User: The target is a co-chaperone DjlA N-terminal domain-containing protein from Alphaproteobacteria: MISHQDALIYTMVMVSAADNDITDAELSAMARRVRYLPVFAGFDSERLTEVTRDCAARLGEEDGLDNTLILIRDALSKKMRETAYVFACEIVLSDGEISQEELRILELIRHRLDIDRLVGSAIERAMAARYLRPGDV

The starting binder is an antibody Fv: VH: EVQLVQSGAEVKKPGSSVKVSCKASGGTFSKATFSWVRQAPGQGLEWMGGISVLAGTANYAQKFQGRVTITADESTSTAYMELSSLRSEDTAVYYCARSRSIVGGGALSWGQGTLVTVSS VL: NFMLTQPHSVSESPGKTVTISCTRSSGDIEDYYVYWYQQRPGSAPTTVIYRHNKRPSGVPDRFSGSIDSSSNSASLTISGLKTEDEADYYCQSHGYFSAFTVFGGGTKLTVL

Co-folded model of the target and the binder:
């Protein structure tokens, strides 16, 4: 069983890697969330590389995506699952155009973490509003 | 542009082992996944396994489980595949392939291939 | 535990268009990456399509890839066929994060 902070990092790694590449910019953004967000209070930031590596290893195993989602779900309270979904949506929406693989990963996360449909829709709308682009006004 | 250069052809006896190297230039080695794919004479491509350099973990096709070891050396930017207990049906061209994925198995770049001949 | 089925061979005349299919035996094709490789006789494979429909640098735009959920298949389409397109073509499919994959059996393209 992994910690709730590790599970939140796993969620971010999974979404960041959905298009086959974790960039240095994505790793830096993840490090900033871990350093400054209240949910990560007390997390040893030197562990971020280790946790990222552990997540990549689990994802690569047989049935790794399904098994990793089980670990995340079991490590997070109902409220923290909503926090995980906020991170997932934010990562997808902050990068511009949403790829088909990103959309499928978001759908999978929402279903597998038992995110209430109304709550999920509210998070999606909030993040879309947060990342509104100039051409969409 | 990523280029993959493999070690030279080898002739082996049954029961022995072979280790093929794949040196990468270009790209970020630490974030790459390397796959090993073989092709027996007149046959199709067969995935043997691969390694995520970031994770340091290898995964193998069930057919090769227990006989193949796939490794990567970041200091030399080189991936390796070792196949043990060689048989005549292991005679094939062995290819390495690289993707930018940290876990997935697709290929964007291919090595030139290494012919391994197993004969008595 | 799935298979990718390709026709054993296809042929078509220069200047025409050919489509090579790759049918997945289980799981929805939309949930998997599909790659296409060209292998000329005596040569290593080269990637002509990655992630369903994207072309690596240097691959002509007459090569295109697509997926079709109703038939659970992917397709490689080559328009304006040239004699140098005569080769074996392989599809490969894997999950977004799965290290495990298979190749299709390959399709021999003959340009008559």
């Amino acid at each position: 069983m992994i910690s709730h902070q590790d599970a939140l990092i796993y969620t971010m790694v999974m979404v960041s890697a959905a298009d086959n590449d974790i960039t240095d910019a994505e790793l830096s953004a993840m490090a900033r969330r871990v350093r400054y967000l209240p949910v990560f209070a007390g997390f040893d930031s030197e562990r971020l590389t280790e946790v990222t590596r552990d997540c990549a290893a689990r994802l690569g195993e047989e049935d790794g995506l399904d098994n990793t989602l089980i670990l995340i779900r079991d490590a997070l309270s109902k409220k923290m699952r909503e926090t995980a979904y906020v991170f997932a949506c934010e990562i997808v929406l902050s990068d511009g155009e949403i790829s088909q693989e990103e959309l499928r990963i978001l759908e999978l996360i929402r279903h597998r973490l038992d995110i209430d449909r109304l709550v999920g829709s509210a998070i999606e709308r909030a993040m879309a509003a947060r990342y509104l682009r100039p051409g969409d006004v | 542009e990523v280029q993959l250069v493999q070690s030279g052809a080898e002739v082996k006896k049954p029961g022995s082992s072979v280790k093929v190297s794949c040196k990468a230039s270009g790209g970020t080695f630490s974030k790459a996944t390397f796959s090993w794919v073989r092709q027996a004479p007149g046959q199709g491509l067969e995935w043997m396994g691969g390694i995520s350099v970031l994770a340091g973990t290898a995964n193998y096709a069930q057919k090769f489980q227990g006989r193949v070891t796939i490794t990567a050396d970041e200091s030399t930017s080189t991936a390796y595949m070792e196949l043990s207990s060689l048989r005549s049906e292991d005679t094939a061209v062995y290819y390495c392939a690289r993707s930018r994925s940290i876990v997935g198995g697709g290929a964007l770049s291919w090595g030139q291939g290494t012919l391994v001949t197993v004969s008595s | 535990n799935f298979m990718l089925t390709q026709p054993h061979s296809v042929s078509e005349s220069p200047g025409k268009t050919v489509t090579i299919s790759c049918t997945r035996s289980s799981g929805d094709i939309e949930d998997y990456y599909v790659y296409w490789y060209q292998q000329r006789p005596g040569s290593a494979p080269t990637t002509v399509i990655y992630r369903h429909n994207k072309r690596p640098s240097g691959v002509p735009d007459r090569f295109s890839g697509s997926i079709d959920s109703s038939s659970n298949s992917a397709s490689l389409t080559i328009s304006g066929l040239k004699t140098e397109d005569e080769a074996d073509y392989y599809c490969q499919s894997h999950g977004y994060f799965s290290a495990f994959t298979v190749f299709g059996g390959g399709t021999k393209l003959t340009v008559l």

Where do they meet?

Model: The Fv covers a helical surface and the target loops around N20 and E62. VH CDR-H2 lies against the target helix carrying R53, A56 and A57, while CDR-H3 reaches toward N20. VL covers a hydrophobic patch and the charged target residues E101 and R104.

Binder residues are marked VH or VL, unmarked residues belong to the target, and numbering is sequential along each chain. All structures and effects here come from computation, not from experiment.

User: What does VL Y to L at position 35 do?

Model: Predicted binding is reduced. This CDR-L1 tyrosine only grazes N20, and the leucine variant cannot be placed reliably on the target. So light a contact does not explain the loss. The starting design remains the current lead.

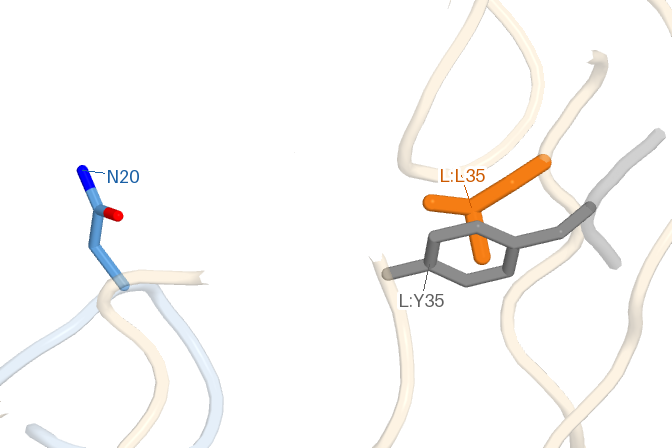
VL Y to L at position 35 near N20, with the old side chain gray, the new one orange and target residues blue. Each close-up shows one of several predicted models, with close polar atoms joined by dashes; the text follows the consensus of the predictions, so the two can differ.

User: How about VH T to Y at position 57 with VL Y to N at position 33?

Model: The pair is predicted to bind worse and is dropped. VH T57 rests against A57, while VL Y33 touches N20 and hydrogen-bonds to E101 and the A18 backbone. The variant's placement is uncertain. Tyrosine could crowd A57, or the shorter asparagine could miss its partners, but the effects cannot be separated.

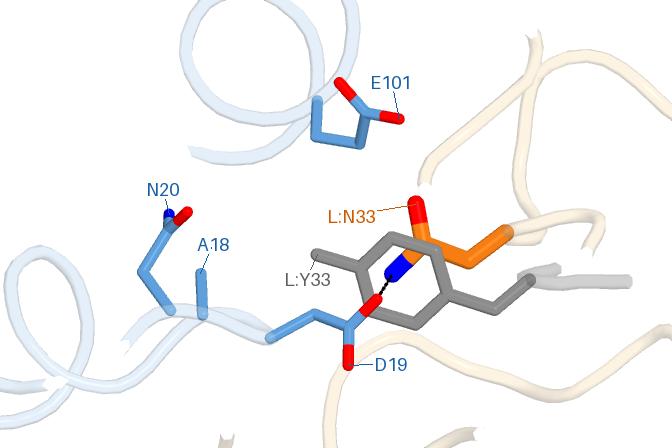
VL Y to N at position 33, with A18, D19, N20 and E101.

User: And VH R to S at position 100 with VL F to N at position 100?

Model: That is a predicted loss, so the current lead stands. VH R100 in CDR-H3 brushes N20 and D21, and VL F100 in CDR-L3 lies against E62. Both replacements are smaller and may cover less of these loops, though there is no dependable model of their contacts.

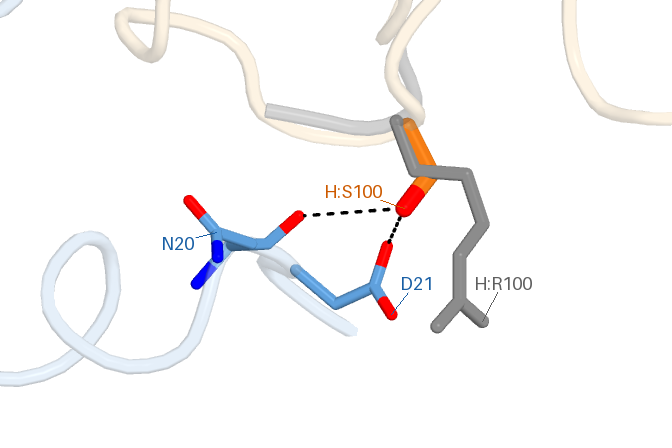
VH R to S at position 100, beside N20 and D21.

User: What happens with VL Y to G at position 96?

Model: It is predicted to be severely damaging and is not kept. The CDR-L3 tyrosine leans on E101 and R104, whereas the glycine variant has no clear binding arrangement. Removing the side chain probably leaves a gap and may loosen the loop.

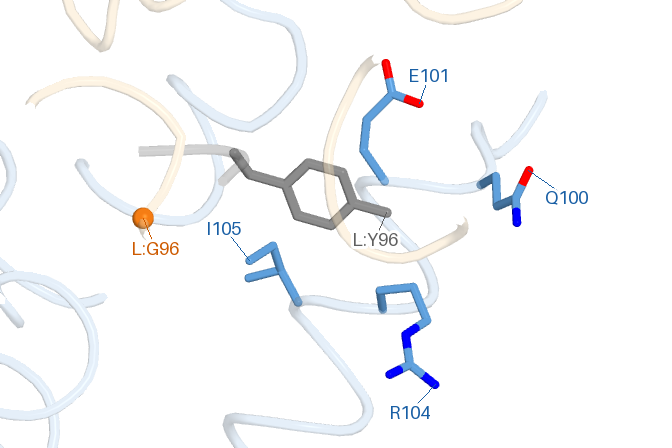
VL Y to G at position 96, laid onto the current lead's pose near E101, R104 and I105.

User: What about VH A to K at position 55 with VL F to K at position 97?

Model: This variant is expected to be a much weaker binder and is set aside. VH A55 sits against A56 and A57, and VL F97 nestles among M14, A17, A18, L59, L65 and I105. Neither lysine can be located with confidence. Burying charge against such nonpolar surfaces is usually costly, so either mutation could be responsible.

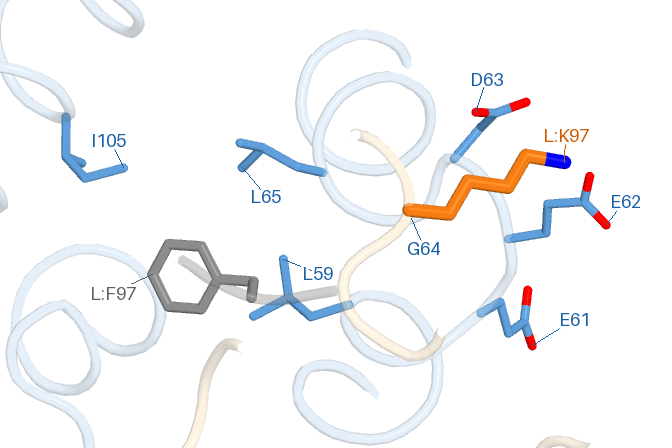
VL F to K at position 97, laid onto the current lead's pose near L59, E62, L65 and I105.

User: How does VH L to F at position 54 fare?

Model: Predicted binding is greatly improved, making this the current lead. The CDR-H2 leucine offers only a backbone hydrogen bond to R53. Phenylalanine keeps that bond and also settles against T52, R53 and A56, suggesting that its broad ring covers helix surface that leucine misses. Elsewhere, VL E30 gains a salt bridge with R104.

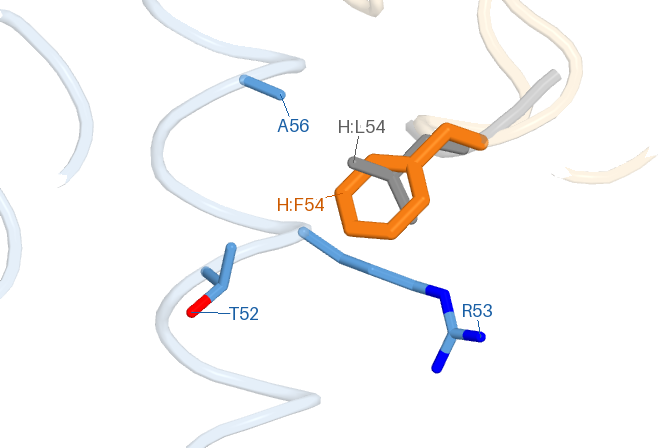
VH L to F at position 54, with T52, R53 and A56.

User: What comes of VL K to N at position 54 with VL Y to K at position 96?

Model: Together they are predicted to be advantageous, and both carry forward. VL position 54, in CDR-L2, makes no lasting target contact with either residue. VL Y96 lies against E101, R104 and I105, while its replacement brings a positive charge close to the positive R104.

The salt bridges from VL E30 and VL D31 to R104 disappear. In exchange, VL R51 hydrogen-bonds to the backbone of A18, and VL S98 to the backbones of E61 and E62. These bonds may outweigh the repulsion, but neither mutation can take the credit alone.

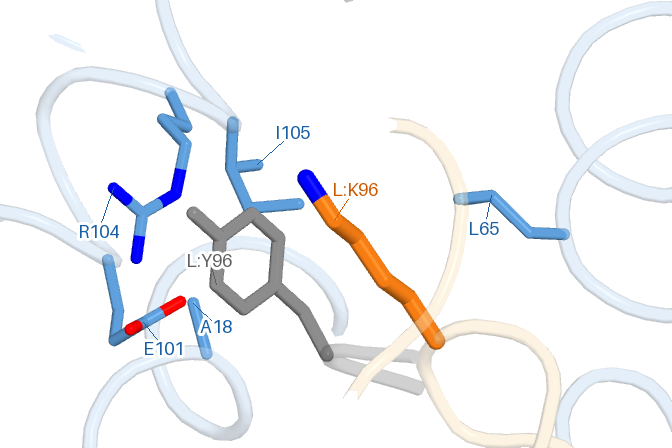
VL Y to K at position 96, among A18, L65, E101, R104 and I105.

User: What about a round with VH V to L at position 53 and VH V to P at position 103?

Model: It gives a large predicted loss, so both valines stay. VH position 53 has no persistent target contact before or after. VH V103 touches A56, whereas proline meets G60. The Fv also shifts, and VL R51 loses its bond to A18. Proline may distort CDR-H3, although leucine could equally disturb CDR-H2.

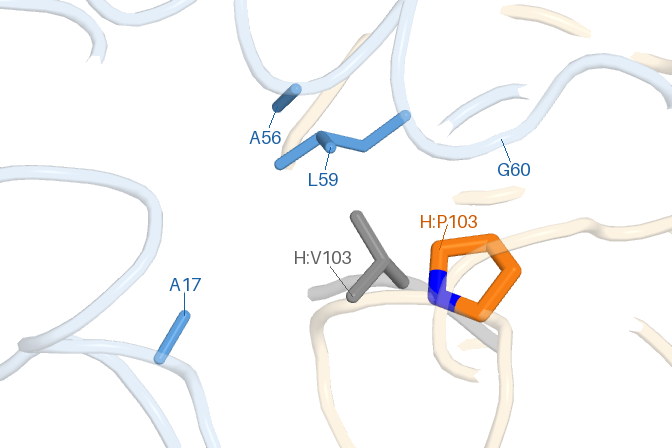
VH V to P at position 103, with A17, A56, L59 and G60.

User: And VL K to L at position 96?

Model: Leucine is predicted to bind worse, so lysine stays. The mutation removes the like charge near R104 and adds contact with L65. VL R51 gains a salt bridge with E101, and VL A99 meets G60. However, the hydrogen bonds from VL R51 to A18 and from VL S98 to E61 and E62 vanish. Those bonds to the target backbone may matter more than relieving the repulsion.

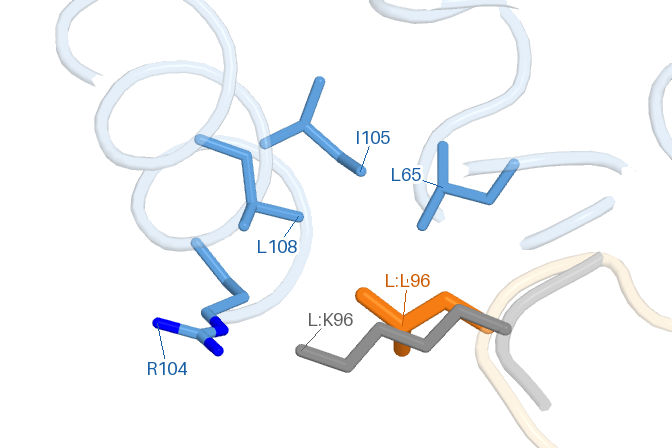
VL K to L at position 96, near L65, R104, I105 and L108.

User: What does VH F to L at position 54 do in this background?

Model: Predicted binding is sharply reduced, and phenylalanine is retained. Without the ring against T52, R53 and A56, the complex can no longer be modelled reliably. This mutation and its reverse are each made alone, which supports a real role for the ring in the predicted interface.

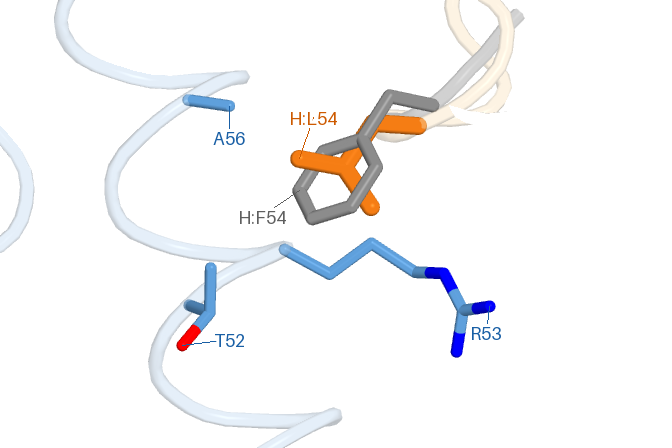
VH F to L at position 54, beside T52, R53 and A56.

User: How about VH I to F at position 102?

Model: The variant is expected to be a weaker binder and is dropped. The CDR-H3 isoleucine contacts A17 and I22. Phenylalanine keeps both and reaches A56, and VH S101 comes against N20, but VL S98 loses its bond to E62. The extra bulk may alter how the neighbouring loops sit, though the contacts give no clear explanation.

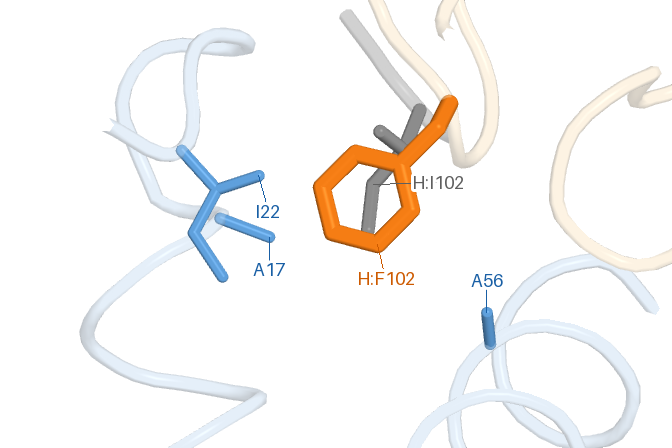
VH I to F at position 102, with A17, I22 and A56.

User: What is the effect of VL Y to I at position 33?

Model: Predicted binding is essentially unchanged, and the current lead keeps its tyrosine. That residue touches and hydrogen-bonds to E101, while isoleucine has no consistent target partner. New salt bridges from VL D31 to R104 and from VL R51 to E101 may compensate.

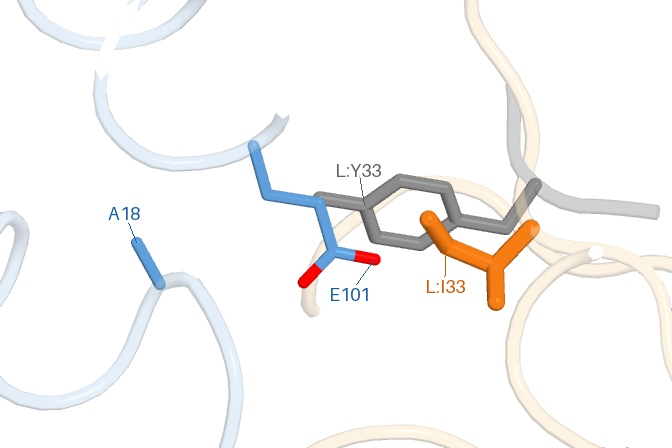
VL Y to I at position 33, near A18 and E101.

User: And VH R to A at position 100 with VL K to R at position 96?

Model: The pair is predicted to be tolerated, with no clear gain, so it is not adopted. VH R100 rests on D21, whereas alanine only skims N20. VL R96 remains near the like-charged R104, but touches L65 and forms a salt bridge with E101.

Elsewhere, VH K31 gains a salt bridge with D21, and the VH I102 backbone hydrogen-bonds to that of N20. VL R51 trades its bond to the D19 backbone for one to N20. The mutations could each be neutral or could offset one another.

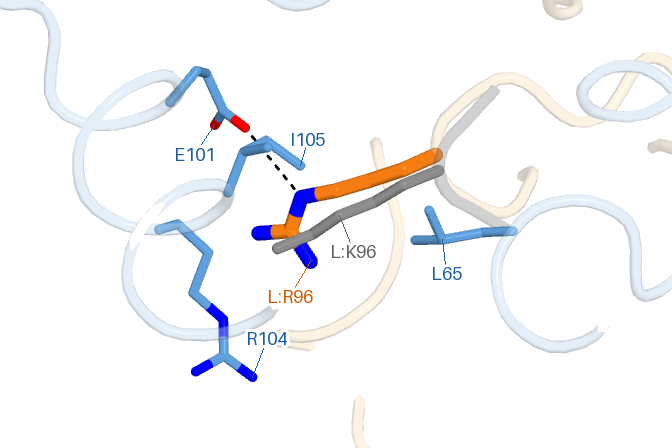
VL K to R at position 96, with L65, E101, R104 and I105.

User: What about VH S to G at position 101 with VL A to Q at position 99?

Model: This round brings a predicted gain, and both mutations join the current lead. VH S101 has a backbone hydrogen bond to D21, while glycine only brushes N20 and D21. Its neighbours VH I102 and VH V103, however, now hydrogen-bond to N20, backbone to backbone, and VH V103 also presses against it.

VL position 99 keeps its backbone bond to G60, while the bonds from VL R51 to A18 and from VL S98 to E62 are lost. Glycine's flexibility may help CDR-H3 align with the target loop, but a contribution from glutamine cannot be excluded.

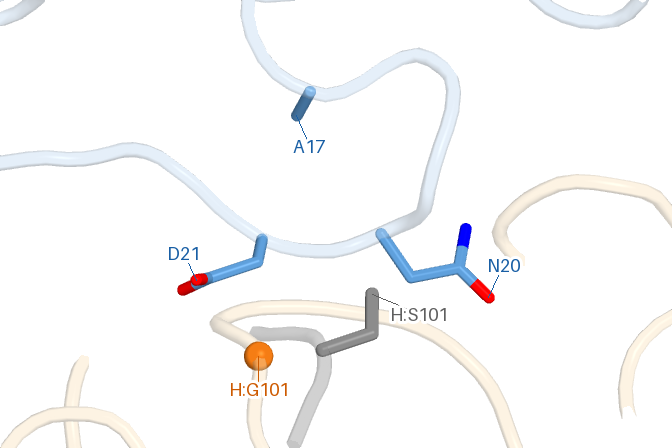
VH S to G at position 101, beside A17, N20 and D21.

User: How does VH T to I at position 57 fare with VH I to D at position 102?

Model: The combination is predicted to bind far worse and is discarded. VH T57 touches A57, and VH I102 fits against A17 and I22 while bonding to the N20 backbone. The new contacts are uncertain. Aspartate's charge on a nonpolar patch is a plausible cause, though it is not tested alone.

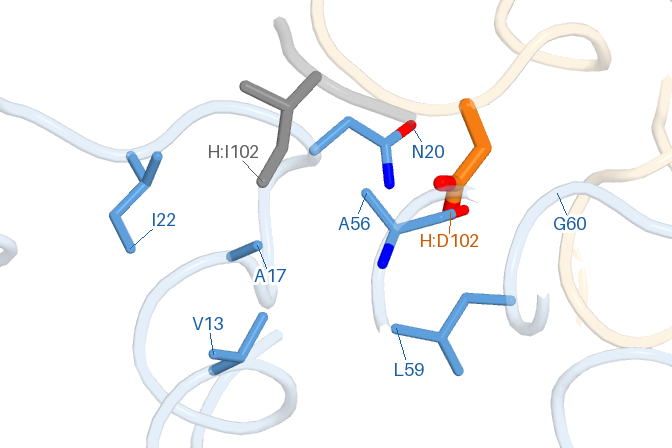
VH I to D at position 102, laid onto the current lead's pose near A17, N20, I22 and A56.

User: And VH G to Y at position 101 with VL E to M at position 30?

Model: These are predicted to be highly damaging together, so the current lead stands. In that lead, VH G101 lightly touches N20 and D21, and VL E30 in CDR-L1 again has its salt bridge with R104. The variant yields no trustworthy arrangement. Tyrosine may crowd the target loop, and methionine cannot form the salt bridge, so both could contribute.

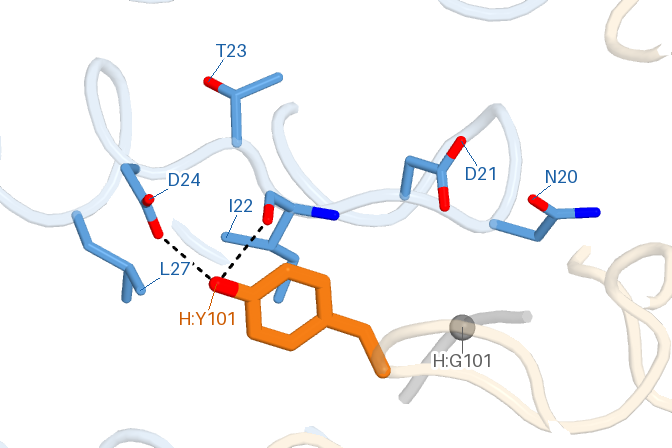
VH G to Y at position 101, with N20, D21, I22 and D24.

User: Which design is best overall?

Model: It is the current lead, which is predicted to bind far better than the start: VH: EVQLVQSGAEVKKPGSSVKVSCKASGGTFSKATFSWVRQAPGQGLEWMGGISVFAGTANYAQKFQGRVTITADESTSTAYMELSSLRSEDTAVYYCARSRGIVGGGALSWGQGTLVTVSS VL: NFMLTQPHSVSESPGKTVTISCTRSSGDIEDYYVYWYQQRPGSAPTTVIYRHNNRPSGVPDRFSGSIDSSSNSASLTISGLKTEDEADYYCQSHGKFSQFTVFGGGTKLTVL

VH carries L to F at position 54 and S to G at position 101. VL carries K to N at position 54, Y to K at position 96 and A to Q at position 99. The interface is modelled with confidence.

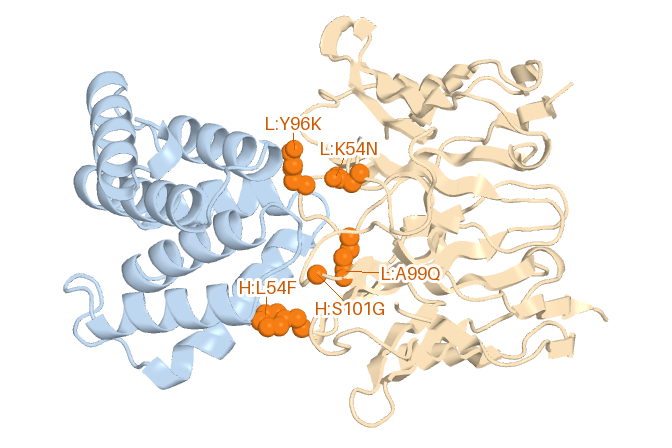
The whole final complex, with the target pale blue, the binder pale orange and side chains that differ from the start as orange spheres.

User: What does this target want from a binder?

Model: The predictions most clearly favor phenylalanine over leucine at VH position 54, against T52, R53 and A56. They also favor hydrophobic VH I102 against A17 and I22, where a larger ring does worse. Paired mutations suggest keeping VL F97 in its nonpolar pocket, a small VH A55, and flexible VH G101 alongside the backbone bonds from VH I102 and VH V103 to N20.

At VL position 96, the predictions favor a long, positively charged side chain despite nearby R104: lysine outperforms leucine, and arginine is tolerated in a pair. Around these positions, salt bridges link VH K31 to D24, VH R100 to D21, VL R51 to E101, and VL E30 and VL D31 to R104. VL position 33 accepts tyrosine or isoleucine.

The predictions argue against glycine at VL position 96 and leucine at VL position 35. Less certainly, because the mutations come in pairs, they disfavor charges on the nonpolar patches, bulk at VH position 101 and proline at VH position 103.